Client: The target is bacterial ribulose-phosphate 3-epimerase: MSQILPSIFGADLLHLQKEIDFLESRNTQILHVDLMDGNFVNNIAFGPNQIKAMKEASVMIFDVHMMLKEPEKHIDDVIDTGAEMISVHYESTPHVHSVIQKIKKAGRKAGVVINPGTPETVLTYLLDDIDYILIMTINPGQPGQSFITKSIDKIKATKQLIGSRPIQIEVDGGVNKEIAKECKEAGADLIVVGGALFSDNREASYSELKQAII

The starting nanobody is: QVQLVESGGGLVQAGGSLRLSCAASGSIKNLYAMGWYRQAPGKQRELVAAIYRTGLTEYADSVKGRFTISRGNAKNTVYLQMNSLSVEDTAVYYCAAAPKFTLGQLPTEDDFGYWGQGTQVTVSS

The two are predicted to dock like this:
Amino acid sequence: MSQILPSIFGADLLHLQKEIDFLESRNTQILHVDLMDGNFVNNIAFGPNQIKAMKEASVMIFDVHMMLKEPEKHIDDVIDTGAEMISVHYESTPHVHSVIQKIKKAGRKAGVVINPGTPETVLTYLLDDIDYILIMTINPGQPGQSFITKSIDKIKATKQLIGSRPIQIEVDGGVNKEIAKECKEAGADLIVVGGALFSDNREASYSELKQAII
Amino acid sequence: QVQLVESGGGLVQAGGSLRLSCAASGSIKNLYAMGWYRQAPGKQRELVAAIYRTGLTEYADSVKGRFTISRGNAKNTVYLQMNSLSVEDTAVYYCAAAPKFTLGQLPTEDDFGYWGQGTQVTVSS
């Protein structure tokens, strides 16, 4: 059963408590939270102290997406936020297996992220250690991008690679209600949506997104 | 480190109602789910209802439409409103709590790591 994960970066950043309250009033289970360092990607947003503050003000499950160069330097601070789901980019460190083990040892769900150009086969020796895979369907950190249609093939290939393992497939980037349906049909379980959800009529937009993946 | 204390059990005639309460104390900040299990004599323990930190609720088929799980304003108390009771509802009712989030599936009985001592509900004909 698939679900929509709102990306808080797409919300009104001046009124985060109001956005959290809205999402909770719509029975949102998991909030997607980007952590970008301006080095691995061209954006800077939600430092660990701000993530911790939001986590303390929310009942939602936090899905922290670490877009950091050398994430091993910051993983302890991210764990300390209380986030239940923590993902790191395969491309961000030669030590991704070690970072995953640290997340698991802390009792958190561990995810590995792959960029559009990274084949899913790089995950072969991580499959027994991860709880979910985040497939980027745009290049991370750059605004104004459209969904990369070849990502549908990668979602399907990742589903086959996983086999019967209890691993969830997450997708993030350029998703609207039509694309959300395609991603679900391809095998995506967790579908991150930002701008398409936080439009002027966000209540209707969110309801339409949920309906598209039933 | 979590203590669960049930109350509200007792004897009730068939067709009647009872409200069970469960108060949690200790390290409760990050409990993922709280709920009620029951065990009738000679039967296996079964889920009755659960409420998740996010507000999602789950019910056994045998109680849907008759029982309602809810959370108190302080979020450390869970209630089970039991209406239209029948003799088949006679059991010891246990409050239970799951300390950890599960991804991709709802918690199973084994994920409920904290248990109360139970409260008897007896429905007379």

Consultant: All structures and outcomes here are computed predictions, not experimental measurements.

Client: Numbering each chain sequentially, what happens with the nanobody swaps L56M and F101L?

Consultant: L56 in CDR2 grazes target Q29, while F101 in CDR3 rests against target I61, E84, M85 and K109. The variant comes out far behind the start in the prediction, with no reliable pose. Leucine may fill the ring's space poorly, but the two swaps cannot be judged separately.

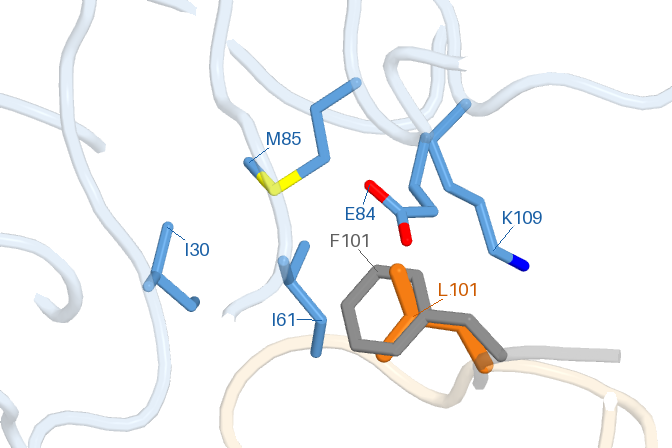
F101L beside target I30, I61, E84, M85 and K109, with the old side chain gray, the new one orange and target residues blue. Each close-up shows one of several predicted models, with close polar atoms joined by dashes; the text follows the consensus of the predictions, so the two can differ.

Client: How about A98L with D110S?

Consultant: Both sit in CDR3 without a lasting target contact. Together they are expected to help greatly, and this variant becomes the incumbent, the design to beat. Neither new residue engages the target, so contacts don't explain the gain. One or both may influence the loop's shape.

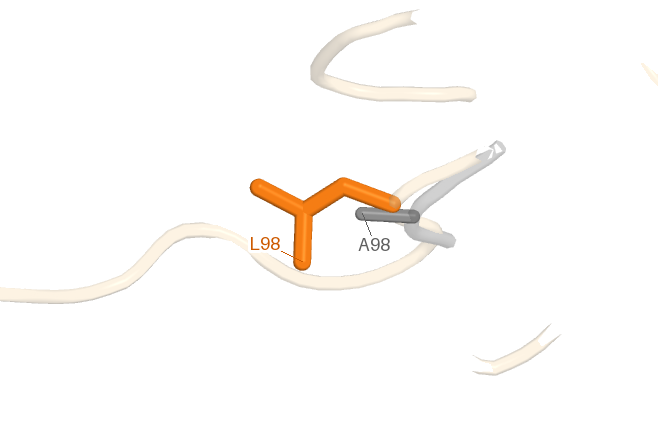
A98L, with no target residue near enough to draw.

Client: And adding G113D?

Consultant: G113, also in CDR3, has no stable partner on the target. The variant comes out ahead in the prediction and takes over as incumbent. Aspartate finds no partner either, and binder L56 loses its packing against target Q29. Replacing a flexible glycine might steady the loop, though that is conjecture.

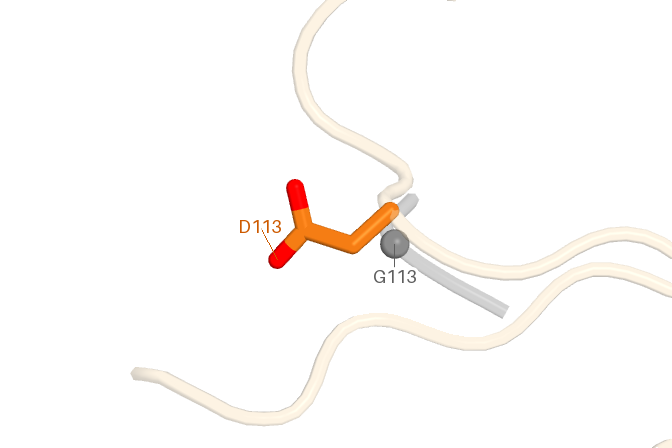
G113D, with no target residue close enough to show.

Client: What does L103V do?

Consultant: L103 in CDR3 nestles among target M85, K109, D131, Y132 and Q168. This swap is expected to hurt badly, so the incumbent stays. The variant has no trustworthy pose. Valine is hydrophobic too, but it is shorter and branches nearer the backbone, so it probably cannot reach as far into this patch.

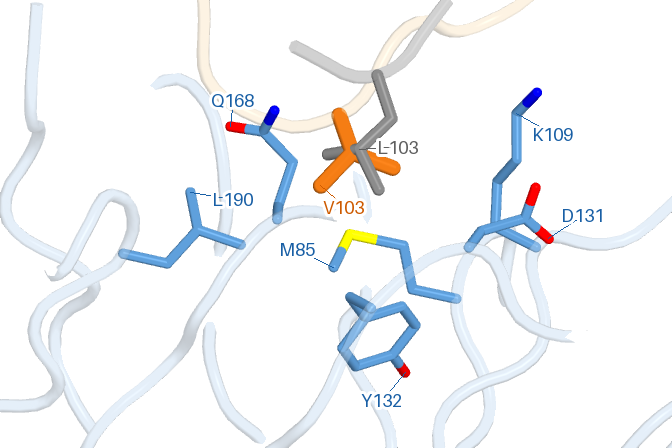
L103V among target M85, K109, D131, Y132, Q168 and L190.

Client: What about L56F plus G104P?

Consultant: Binder L56 only brushes target Q29, as G104 in CDR3 does target Q168. The prediction puts the pair far behind the incumbent. Phenylalanine now lies against Q29 and proline still skims Q168, but binder T54 loses its hydrogen bond to Q29. That loss could be responsible, as could proline's restriction of the backbone.

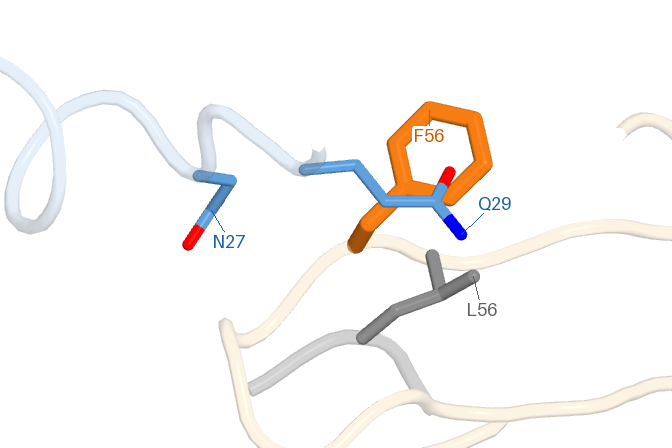
L56F near target N27 and Q29.

Client: And T54H alone?

Consultant: T54 in CDR2 leans on target Q29 and hydrogen-bonds to it. Histidine is expected to hurt a great deal. It keeps the packing but loses the bond, while binder Y32 gains one to Q29. The new bond apparently does not compensate, and the ring may fit less well than threonine's compact, hydroxyl-bearing side chain.

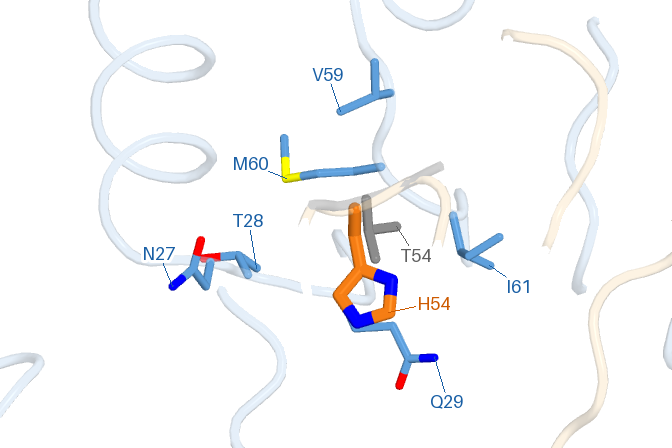
T54H with target N27, T28, Q29, V59, M60 and I61.

Client: How do L103F and G104F fare together?

Consultant: L103 occupies the patch around target M85 and Y132, and G104 lightly meets target Q168. This variant comes out behind in the prediction. F103 retains all of leucine's partners and adds target L190, while F104 holds no lasting contact. Touching more of the target need not mean fitting better, though either ring could be the burden.

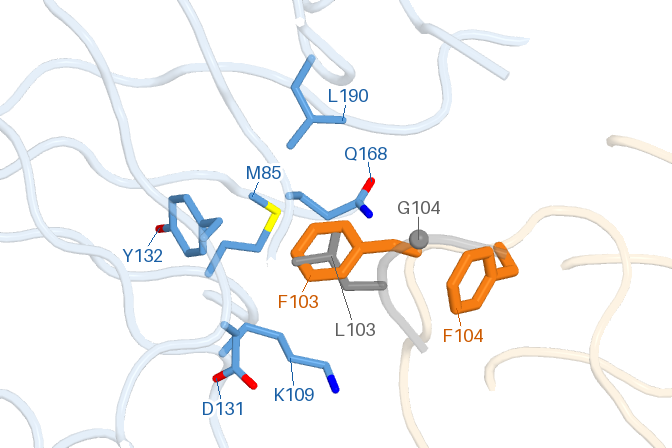
L103F and G104F beside target M85, K109, D131, Y132, Q168 and L190.

Client: What of T57L with T108R?

Consultant: Neither T57 in CDR2 nor T108 in CDR3 consistently touches the target. The pair is expected to help, and both swaps join the incumbent. The new side chains make no stable contact either, and binder T54 stops packing against target Q29 while keeping its hydrogen bond. The contacts leave the gain unexplained, and neither swap can be credited alone.

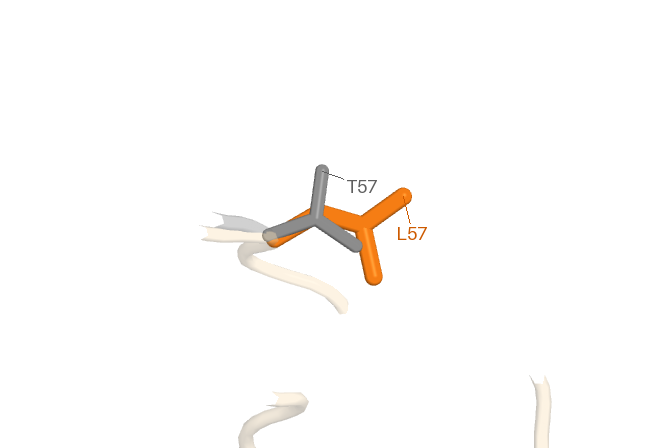
T57L, with no target residue within drawing range.

Client: What happens with F101G?

Consultant: The F101 ring lies against target I61, E84, M85 and K109. With glycine there, the design falls far behind the new incumbent in the prediction and has no dependable pose. Removing the side chain presumably uncovers the hydrophobic surface of I61 and M85, and may loosen CDR3 as well.

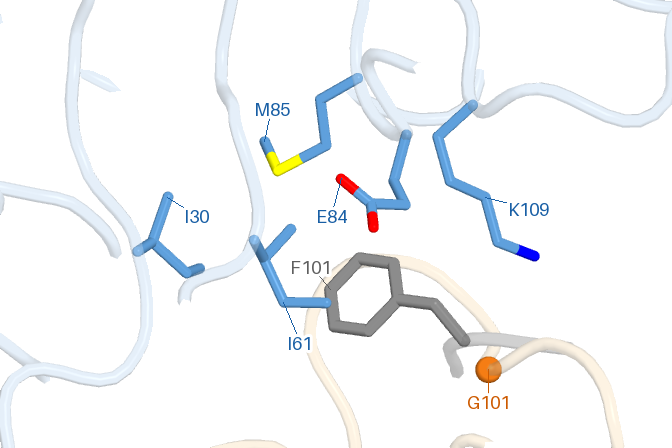
F101G, laid onto the earlier design's pose, with target I30, I61, E84, M85 and K109.

Client: And G104L?

Consultant: G104 has just its glancing contact with target Q168. The swap is expected to hurt severely. Leucine reaches target P166, and binder T54 and L56 both regain packing against target Q29, so the added contacts don't account for the result. Since the variants carrying proline or phenylalanine here also trail, the loop may need glycine's small size or backbone freedom.

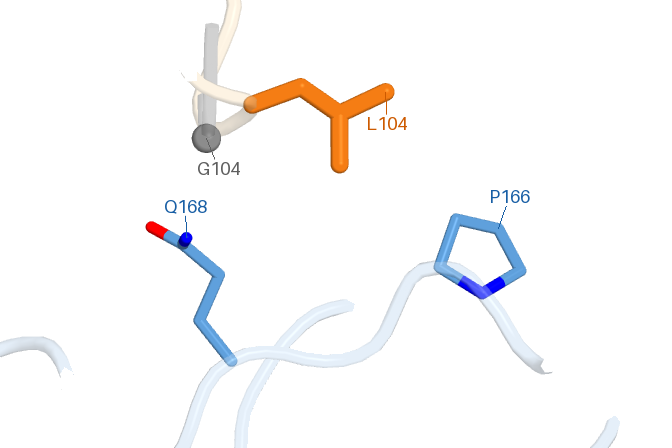
G104L next to target P166 and Q168.

Client: How does L103D compare?

Consultant: L103 touches target M85, Y132 and Q168, along with the charged K109 and D131. Aspartate lands far behind in the prediction, without a credible pose. Although it could in principle pair with K109, it likely gives up hydrophobic packing and brings a negative charge close to D131.

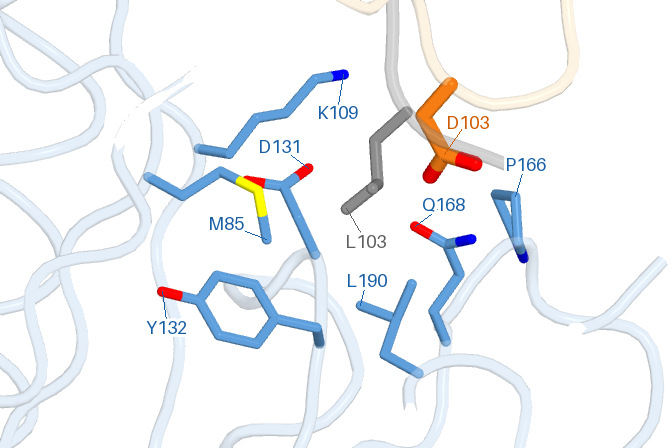
L103D amid target M85, K109, D131, Y132, P166, Q168 and L190.

Client: And L103Y?

Consultant: This replaces the same leucine, seated against target M85, Y132 and their neighbours. It is expected to hurt heavily, and no convincing pose emerges. Tyrosine may be too long, or its hydroxyl costly to bury. Taken with the other variants here, this suggests that the patch selects for shape as well as hydrophobicity.

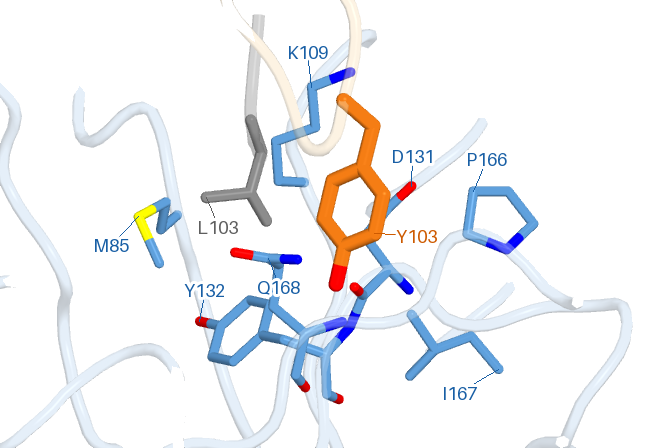
L103Y, overlaid on the earlier design's pose, with target M85, K109, D131, Y132, P166, I167 and Q168.

Client: What about K29R with F112Y?

Consultant: Binder K29 in CDR1 and F112 in CDR3 both lack persistent target contacts. The variant comes out about level in the prediction, so the incumbent stands. Neither replacement picks up a contact, though binder T54 again rests on target Q29. Both swaps are conservative, keeping a positive charge and an aromatic ring, which may be why they are tolerated.

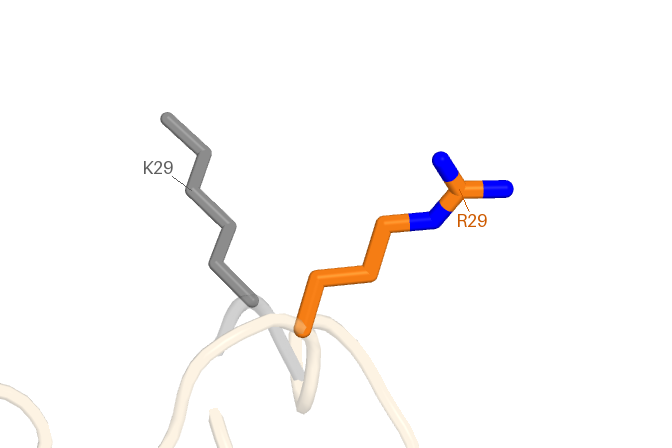
Binder K29R, with no target residue close enough to appear.

Client: What does T102D do?

Consultant: T102, between F101 and L103 in CDR3, makes only faint contact with target K109. The prediction places this variant far behind. It yields no reliable pose, so nothing supports a salt bridge to the lysine. A charge between two hydrophobic contact residues may be costly to strip of water, or the loop may depend on threonine's branched shape.

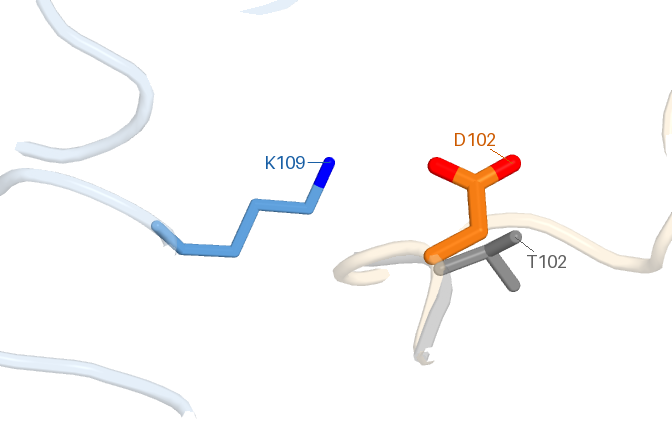
T102D beside target K109.

Client: How about F101W?

Consultant: F101 covers target I61 and M85 and also meets target E84 and K109. Tryptophan is expected to hurt greatly, and the variant cannot be placed with confidence. Its double ring is probably too bulky. The variants with glycine or leucine here also fare poorly, consistent with a site matched to phenylalanine's size and flat shape.

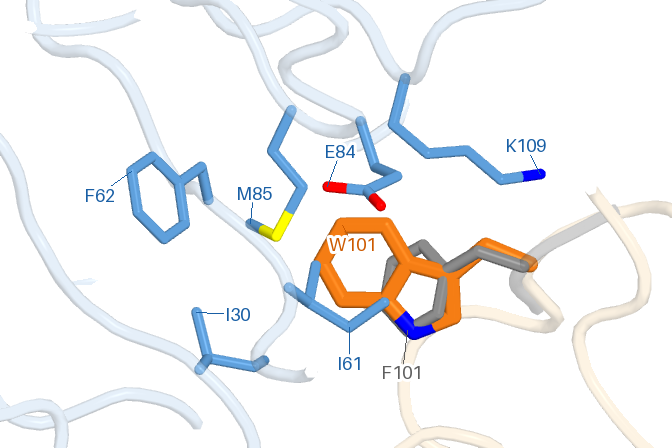
F101W, superimposed on the earlier design's pose, with target I30, I61, F62, E84, M85 and K109.

Client: And L56I?

Consultant: Binder L56 scarcely reaches target Q29. Isoleucine comes out behind in the prediction and is not kept. Both I56 and binder T54 now press against Q29, so the contacts offer no clear reason. Branching nearer the backbone might suit this part of CDR2 less well.

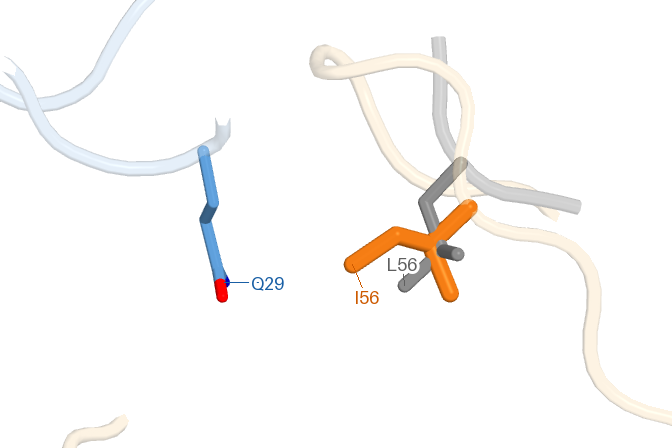
L56I near target Q29.

Client: Which design is best overall?

Consultant: It is the incumbent carrying T57L, A98L, T108R, D110S and G113D, which comes out far ahead of the start in the prediction and has a confidently modelled interface.

Its sequence is: QVQLVESGGGLVQAGGSLRLSCAASGSIKNLYAMGWYRQAPGKQRELVAAIYRTGLLEYADSVKGRFTISRGNAKNTVYLQMNSLSVEDTAVYYCAALPKFTLGQLPRESDFDYWGQGTQVTVSS

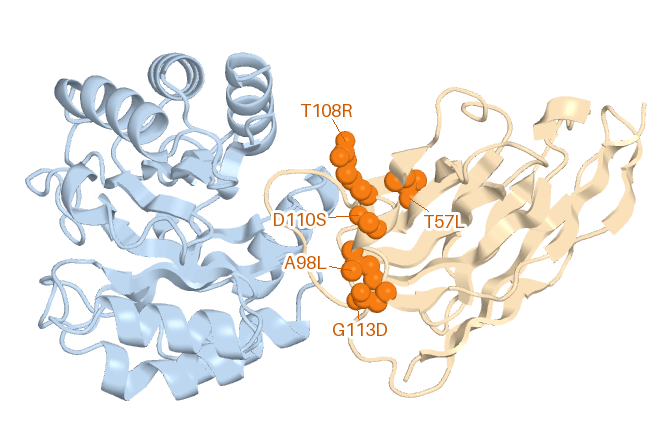
The whole final complex, with the target pale blue, the binder pale orange and side chains that differ from the start as orange spheres.

Client: So what does this target want from a binder?

Consultant: The predictions favor two closely fitted hydrophobic side chains in CDR3. Phenylalanine at 101 covers target I61, E84, M85 and K109, and leucine at 103 sits among target M85, K109, D131, Y132 and Q168. Beside them, threonine at 102 and glycine at 104 are preferred despite their light contacts.

In CDR2, the predictions favor threonine at 54, hydrogen-bonded to target Q29, and leucine at 56. Binder R53 forms a salt bridge with target E84 and both packs against target V59 and hydrogen-bonds to its backbone, despite the like charge of target K55 nearby. Y32 in CDR1 rests on target I61. Neither R53 nor Y32 is varied, so their importance is untested.

The predictions argue against shrinking or enlarging 101 and 103, placing aspartate at 102 or 103, adding bulk at 104, or giving up the hydrogen bond at 54. They favor preserving that contact surface and exploring loop positions with no lasting target contact, where all the predicted gains here arise.